The target is a cysteine-rich domain-containing protein from a Deltaproteobacteria bacterium.

Target sequence: MFKEAGVSHIVTSDPHSFYSFTHEYPEWGNRVRVQHYAQFINDLIRDGKLTLRSEMKKRVTYHDPCYLGRHSGVFEEPRELIGQIPGVDLVEMENAKEDSNCCGMGGGRMWMEPPKGLLSSQVIAEKRVEQALDTKAEVLLTACPFCNITLSDAIKSMEKEGSIKVMDITELICSSLQ

Starting minibinder: GPPRLEVTFVSGGLEVRITSEDGEVVPEPPPRFRRAARRNPRLARIDREIVEQMLEIVRPVLSQ

Here is the predicted structure of the unmutated complex.
């Protein structure tokens, strides 16, 4: 009945949904354009439809969410987007892009005990926070609500809340709109 | 489950932003995310904040 009333474009807030729509729902991927928000906002800026105006003088680093980076191959668009924010100084962590580990929350980890011999999501996240601290960034950016929670909790557990803060890229973009 | 950003089509400067709270044009979030959000209210809240920020970012584009 309503197959003609169609979504032609999906923009996701999280990399897991992005991966699912592009890989686990092939019928949707063939009929509907699917983007993570980092790709979509880049398109808006590139097309001149969106301008970021307010300078954000911040030293930042970026954590590649595994379902956006390693699993989906999206590495450059989040960095390009960060680079569009006036005044932001992006410094890469030692293990960035293809070498990045997951934040520890991906897959089914929230519902299962870790397999024997694997590190807990907390330990994995704490190692990542150590790498972020080594960059001297004041903000650890990510593009995934799972990563946001896991990395924020790791920072709190390490008592480093005064040294670095996790933000989603959208938070920084929103601040730069005016 | 908590809403996700759904963008139903941008055509000729007309852009409709639909969140998954109404669900009308996009399948529910993948089961893994739905289960995580249901068991973790903080995850649901953070995702909602991201969606609200995405809507705020797009609002000037929709006004053109």
């Amino acid at each position: 009945m309503f197959k003609e009333a169609g979504v032609s474009h999906i923009v996701t807030s999280d990399p897991h949904s992005f991966y699912s729509f592009t890989h686990e729902y092939p019928e949707w991927g063939n009929r509907v354009r699917v983007q993570h928000y980092a790709q979509f906002i880049n398109d808006l800026i590139r097309d001149g439809k969106l301008t970021l105006r307010s300078e954000m003088k911040k030293r930042v680093t970026y954590h590649d969410p595994c379902y956006l980076g390693r699993h989906s191959g999206v590495f450059e668009e989040p960095r390009e987007l960060i680079g569009q924010i006036p005044g932001v100084d992006l410094v890469e962590m030692e293990n960035a892009k293809e070498d990045s580990n997951c934040c520890g929350m991906g897959g089914g980890r929230m519902w299962m005990e870790p397999p024997k011999g694997l590190l807990s999501s907390q330990v994995i996240a704490e190692k990542r926070v150590e790498q972020a601290l080594d960059t001297k960034a004041e903000v650890l950016l990510t593009a995934c609500p799972f990563c946001n929670i896991t990395l924020s909790d790791a920072i709190k557990s390490m008592e480093k809340e005064g040294s670095i803060k996790v933000m989603d890229i959208t938070e920084l973009i929103c601040s730069s709109l005016q | 489950g908590p809403p996700r950003l759904e963008v139903t089509f941008v055509s000729g400067g007309l852009e409709v932003r639909i969140t998954s709270e109404d669900g009308e044009v996009v399948p529910e979030p993948p089961p893994r995310f739905r289960r995580a959000a249901r068991r973790n209210p903080r995850l649901a809240r953070i995702d909602r904040e991201i969606v609200e920020q995405m809507l705020e970012i797009v609002r000037p584009v929709l006004s053109q």

All structures and outcomes here come from computation, not from measurements of binding.

## Variant 1

Binder Val10, in the first strand, has no steady contact with the target. What does V10I do?

Result: It is predicted to be tolerated, and the baseline stays. The isoleucine packs against target Ile10 and Phe21 and forms backbone hydrogen bonds with Val11 and Ser13, yet these contacts bring no clear gain.

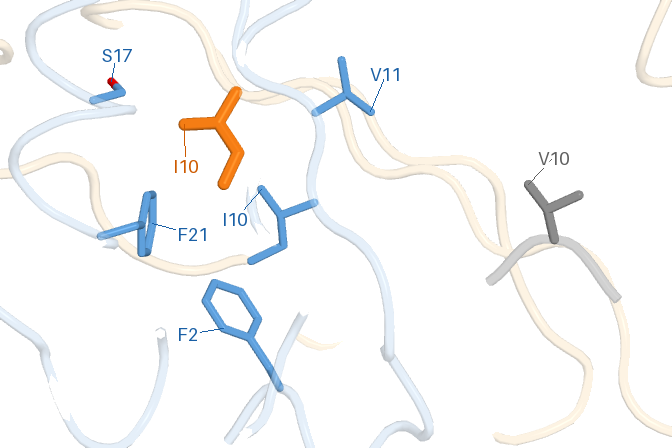
V10I near target Ile10 and Phe21, with the old binder overlaid on the new pose (old side chain gray, new orange, target blue). Here and below, any dashes link polar atoms that lie close in one sampled model; the description keeps to bonds found in a majority of the models.

## Variant 2

Binder loop residue Pro27 touches target Trp28. In the first helix, Arg32 meets target Trp111, and Phe33 meets target Asp14 and Phe146. How do P27M, R32F and F33L fare?

Result: Predicted binding is about the same, so none is kept. Met27 leaves the target, while Phe32 rests on target Gly107 and Trp111, and Leu33 on His16 and Phe146. Gains and losses may cancel.

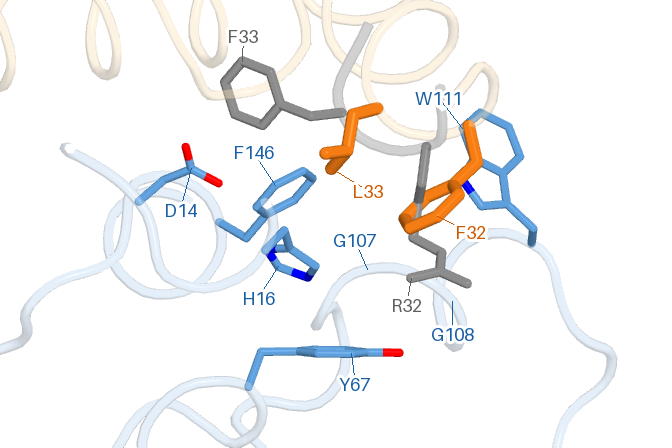
R32F and F33L near target His16, Trp111 and Phe146.

## Variant 3

Pro31, in the binder's first helix, grazes target Tyr25. Does P31R matter?

Result: By the model, the variant is about as likely to bind, and the baseline stands. Arginine also just brushes Tyr25, suggesting a peripheral position.

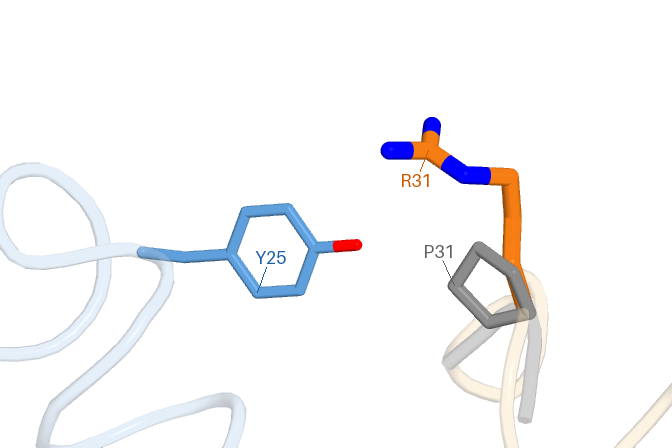
P31R beside target Tyr25.

## Variant 4

Binder loop residue Arg4 has no steady contact, and strand residue Val7 touches target Val11. Asp47, in the second helix, hydrogen-bonds to target Ser13, touches Pro145 and lies near the like-charged Asp14. What follows from R4M, V7A and D47S?

Result: The set is predicted to be tolerated but is not adopted. Met4 makes no contact, and Ala7 and Ser47 scarcely reach the target. Reduced repulsion may offset the lost packing.

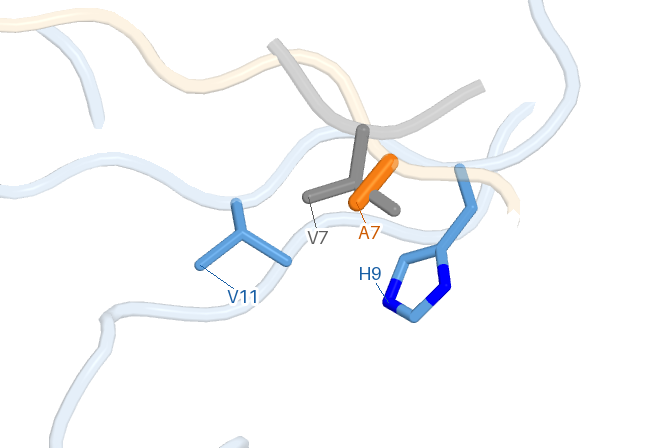
V7A near target His9 and Val11.

## Variant 5

Binder loop residue Val26 touches target Ile10. In the second helix, Arg42 meets target Ile149 and forms a salt bridge with Asp153, while Ile46 lies against target Pro145, Asn148 and Ile149. What about V26A, R42Y and I46Q?

Result: They are predicted to diminish binding and are dropped. The binder cannot be placed reliably, so its contacts are unknown. Polar glutamine may suit that largely nonpolar patch poorly, but any of the three could be responsible.

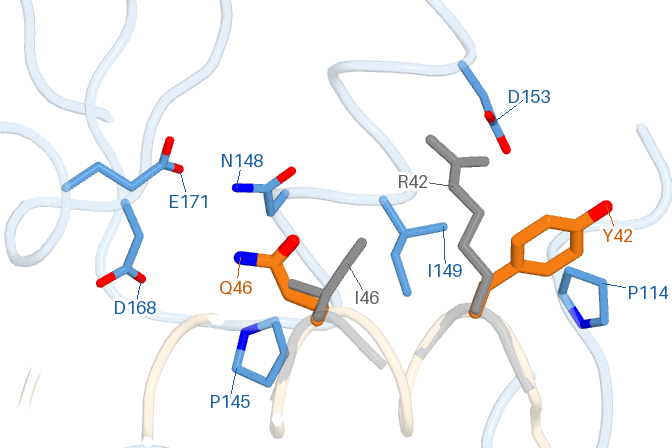
I46Q and R42Y with target Pro145, Ile149 and Asp153.

## Variant 6

Arg17, in the binder's second strand, lacks a steady target partner. What does R17L change?

Result: The mutation is predicted to be neutral, leaving the baseline in place. Leucine finds no partner either. Elsewhere, binder Ser11 replaces Asp47 in hydrogen-bonding to target Ser13.

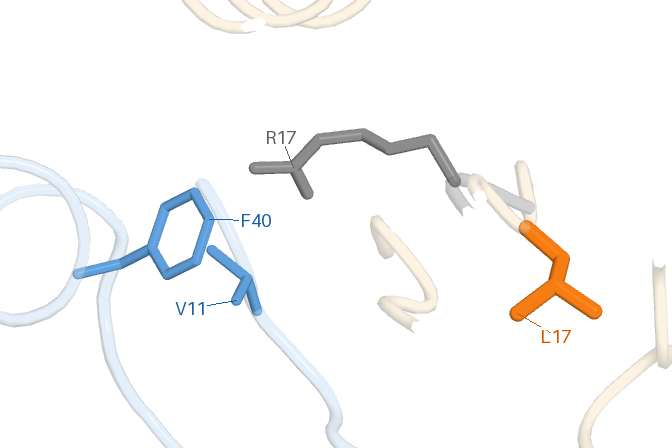
R17L with target Val11 and Phe40.

## Variant 7

Binder strand residues Glu15 and Arg17 make no steady contact, while first-helix Ala36 touches target Trp111 and Phe146. How do E15Q, R17E and A36S compare?

Result: Modelled binding hardly changes, and the baseline remains. The pose shifts and none of the new residues holds the target, so Ala36's contacts appear dispensable.

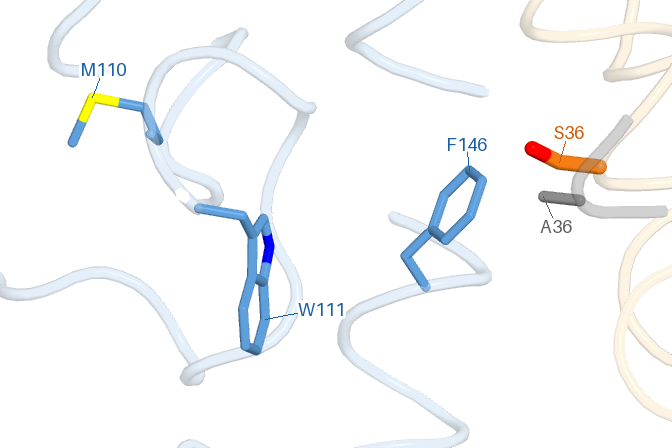
A36S with target Met110, Trp111 and Phe146.

## Variant 8

Binder loop residue Leu5 has no steady partner. In the second helix, Gln53 hydrogen-bonds to target Thr170 and the Glu171 backbone, and both it and Glu56 touch target Cys174. What happens with L5M, Q53S and E56M?

Result: They are predicted to be tolerated and are not carried forward. Ser53 touches Thr170 without those hydrogen bonds, Met56 keeps Cys174, and Met5 reaches target Leu44, perhaps compensating.

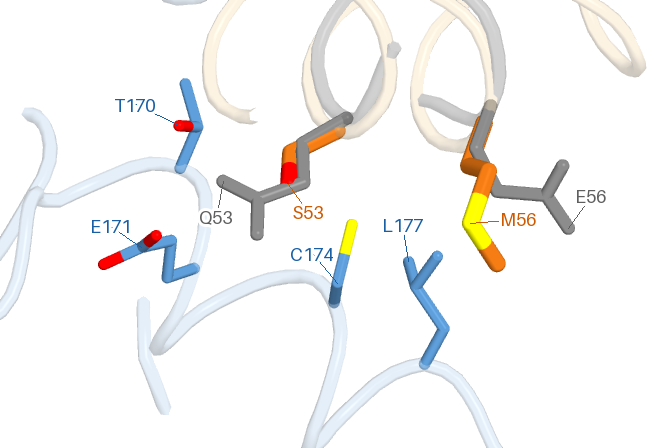
Q53S and E56M near target Thr170, Glu171 and Cys174.

## Variant 9

Gly12, in the loop after the binder's first strand, makes no lasting contact. What does adding a methyl group through G12A do?

Result: It is predicted to boost binding and becomes the baseline. Ala12 packs against target Asp14 and Phe146, and the pose shifts, with binder Asp47 losing its contacts with target Ser13, Asp14 and Pro145. The methyl probably fills a small gap and may stiffen the loop.

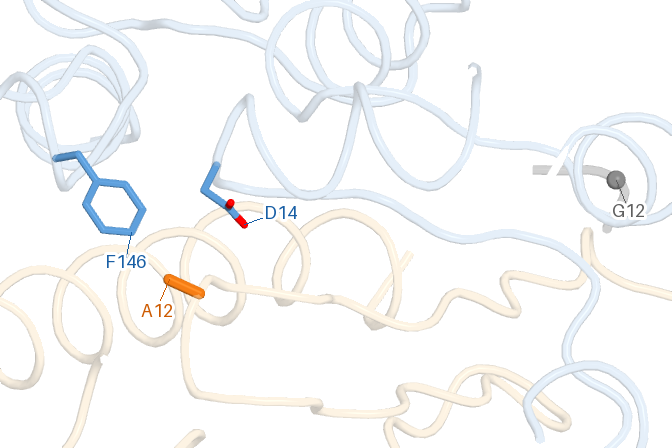
G12A near target Asp14 and Phe146, with the old binder overlaid on the new pose.

## Variant 10

Three binder residues make only glancing contacts: strand Glu6 with target His9, loop Ser11 with Ser13, Asp14 and Ser17, and helix Glu56 with Cys174 and Leu177. How do E6D, S11N and E56R fare?

Result: This variant is less likely to bind, by the model, and is set aside. The new contacts remain faint, and binder Val10 loses target Phe21, hinting at a disturbed strand.

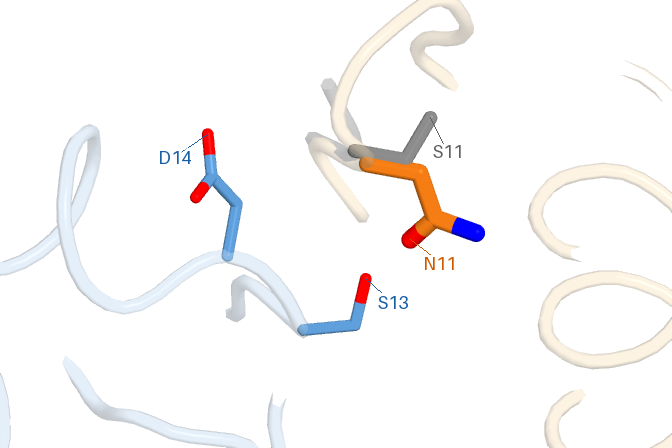
S11N beside target Ser13 and Asp14.

## Variant 11

Binder strand residue Phe9 lies against target Val11 and Phe40, Arg17 now hydrogen-bonds to the backbone of target Ala5, and second-helix Val58 touches Phe40. What comes of F9W, R17K and V58A?

Result: The combination is predicted to be severely damaging and is discarded. Trp9 keeps both partners, but Lys17 loses the hydrogen bond and Ala58 hardly reaches Phe40. Binder Met54 also loses target Phe40 and Ile41. Disrupted hydrophobic packing is a plausible cause, though no single mutation can be blamed.

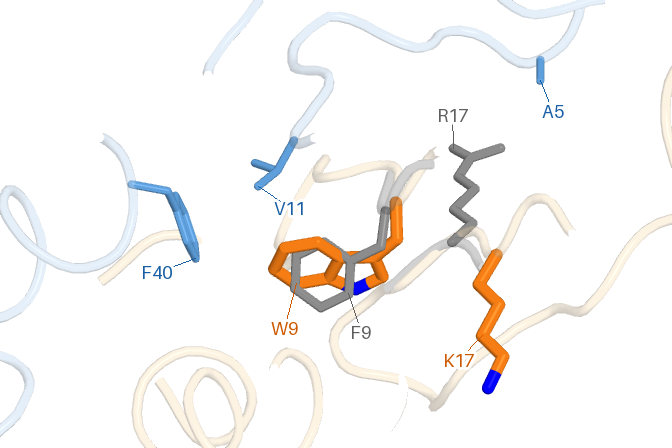
F9W and R17K with target Ala5, Val11 and Phe40.

## Variant 12

Binder loop residue Ser11 skims target Ser13, Asp14 and Ser17. What does S11N do alone?

Result: It is predicted to diminish binding, so serine stays. Asn11 lightly touches target Thr12, Ser13 and Asp14, which does not explain the decline. This mutation could account for variant 10.

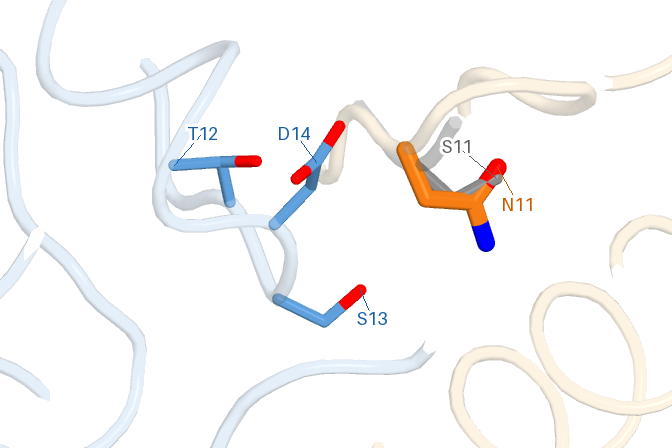
S11N near target Thr12, Ser13 and Asp14.

## Variant 13

Along the binder's second helix, Arg42 meets target Ile149 and Asp153, Ile57 nestles among target Ile41, Thr170, Ile173 and Cys174, and Val58 touches target Phe40. What about R42L, I57L and V58M?

Result: By the model, binding is far less likely, and the baseline holds. Leu42 keeps Ile149 without the salt bridge, Met58 keeps Phe40, and Leu57 retains only Ile41. Leucine's different branching may fit that pocket poorly, although its effect is not isolated.

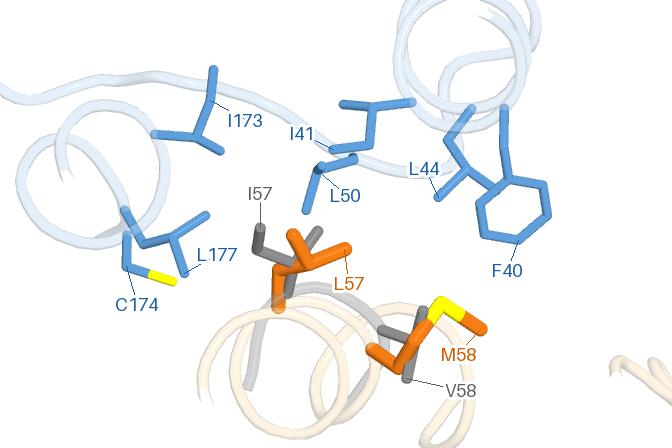
I57L and V58M near target Phe40, Ile41 and Ile173.

## Variant 14

Binder Glu6 grazes target His9, Arg42 pairs with target Asp153 and touches Ile149, and second-helix Met54 contacts target Tyr37, Phe40, Ile41 and Thr170. How do E6Q, R42Q and M54W compare?

Result: They are predicted to be tolerated, with no change of baseline. Both glutamines make only faint contact, and the salt bridge disappears. Trp54 covers target Val11, Tyr37 and Phe40, suggesting room for a larger hydrophobic group.

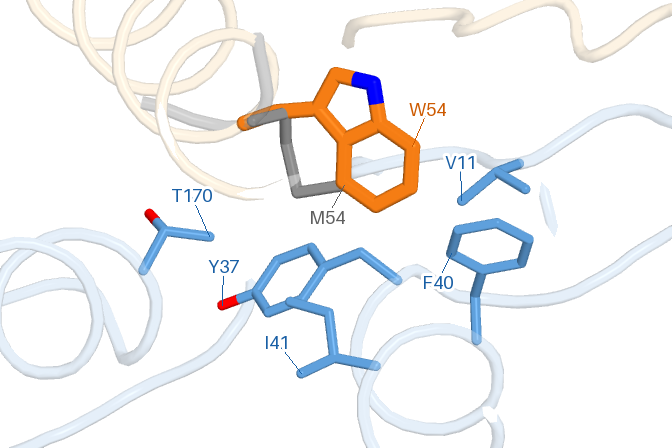
M54W near target Val11, Tyr37 and Phe40.

## Variant 15

Binder Val10 now packs against target Phe2, Ile10 and Phe21 and pairs its backbone with Val11 and Ser13. Binder Glu6 and loop residue Asn40 brush target His9 and Ile149, respectively. What do E6D, V10I and N40S do?

Result: Together they are predicted to be advantageous, and all enter the baseline. The isoleucine keeps valine's contacts and adds a backbone hydrogen bond to target Thr12, while Asp6 and Ser40 remain marginal. Strand pairing may improve, but V10I alone was neutral in the starting design, so the credit is uncertain.

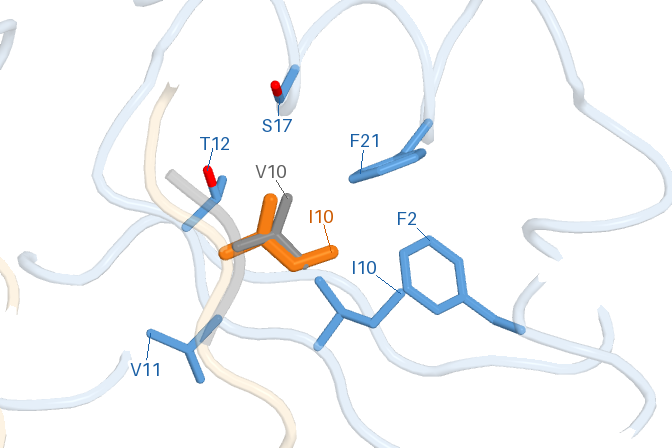
V10I near target Phe2, Ile10, Thr12 and Phe21.

## Variant 16

Binder strand residue Thr8 pairs its backbone with target His9 and Val11. In the second helix, Ile46 touches target Pro145, Asn148 and Ile149, while Arg48 has no steady partner. What follows from T8I, I46L and R48V?

Result: They are predicted to diminish binding sharply and are rejected. Ile8 keeps the pairing and adds target Phe2 and Val7, Leu46 keeps the same partners, and Val48 has none. Binder Phe9 trades target Thr12 and Ser13 for Phe40. These contacts leave so large a drop unexplained.

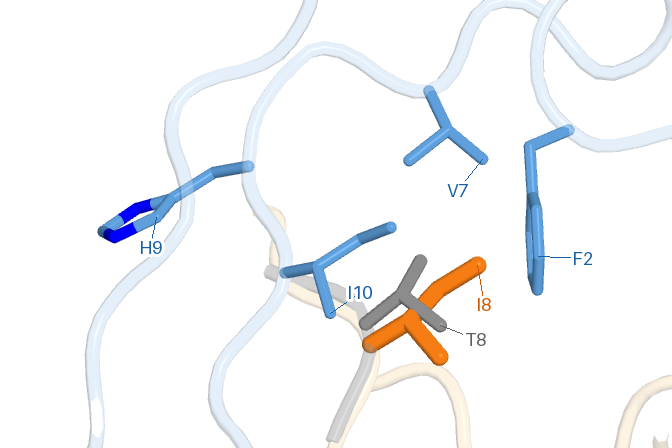
T8I near target Phe2, Val7 and His9.

## Variant 17

Binder strand residue Glu15 now touches target Phe2, and helix residue Ala36 touches target Met110. Arg42 still meets target Ile149 and Asp153. How do E15D, A36M and R42N fare?

Result: The variant is more likely to bind, by the model, and becomes the baseline. Asp15 and Met36 make no steady contact, and Asn42 only grazes Ile149. Binder Arg17 regains its hydrogen bond to the backbone of target Ala5, which may help, but the contacts offer no clear explanation.

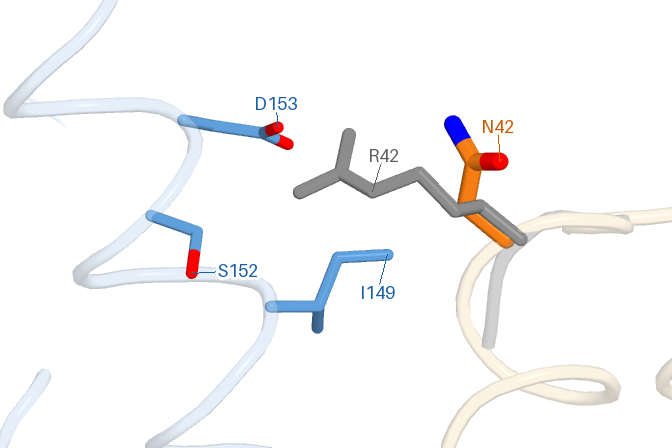
R42N with target Ile149, Ser152 and Asp153.

## What the predictions favor

The best design is variant 17, carrying E6D, V10I, G12A, E15D, A36M, N40S and R42N. Its interface is confidently modelled, and it is predicted to be far more likely to bind than the starting design.

Final sequence: GPPRLDVTFISAGLDVRITSEDGEVVPEPPPRFRRMARRSPNLARIDREIVEQMLEIVRPVLSQ

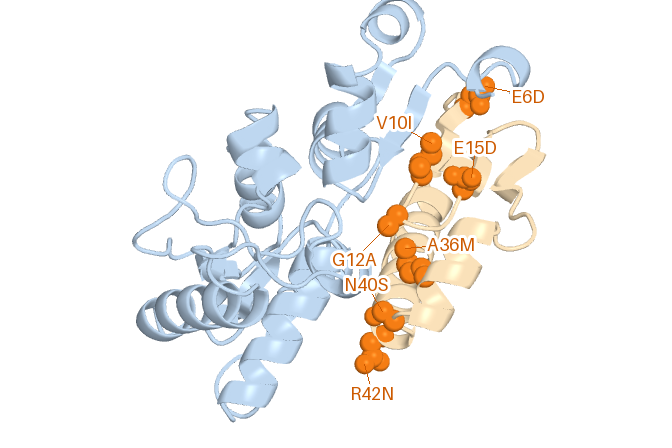
The final complex, with the target pale blue, the binder pale orange and mutated side chains as orange spheres.

The predictions favor a binder strand whose positions 8 and 10 pair with the backbone of target His9, Val11 and Ser13, supported by hydrophobic side chains at binder positions 7, 9 and 10. In the following loop, they prefer serine to asparagine at 11 and alanine to glycine at 12, the only preferences shown by single mutations.

The binder's second helix supplies a mostly hydrophobic face. Leu43, Ile46 and Ile50 cover the region around target Pro145, while Met54, Ile57, Val58 and Val61 cover that around target Phe40, Ile41 and Leu44. Tryptophan appears acceptable at 54, and neither the Arg42 salt bridge nor the Gln53 hydrogen bonds seem essential.

The predictions argue against S11N and for caution in replacing binder Thr8, Phe9, Ile46, Ile57 or Val58, even with similar residues. Every variant altering one of these five is predicted to be damaging, although each carries other mutations too.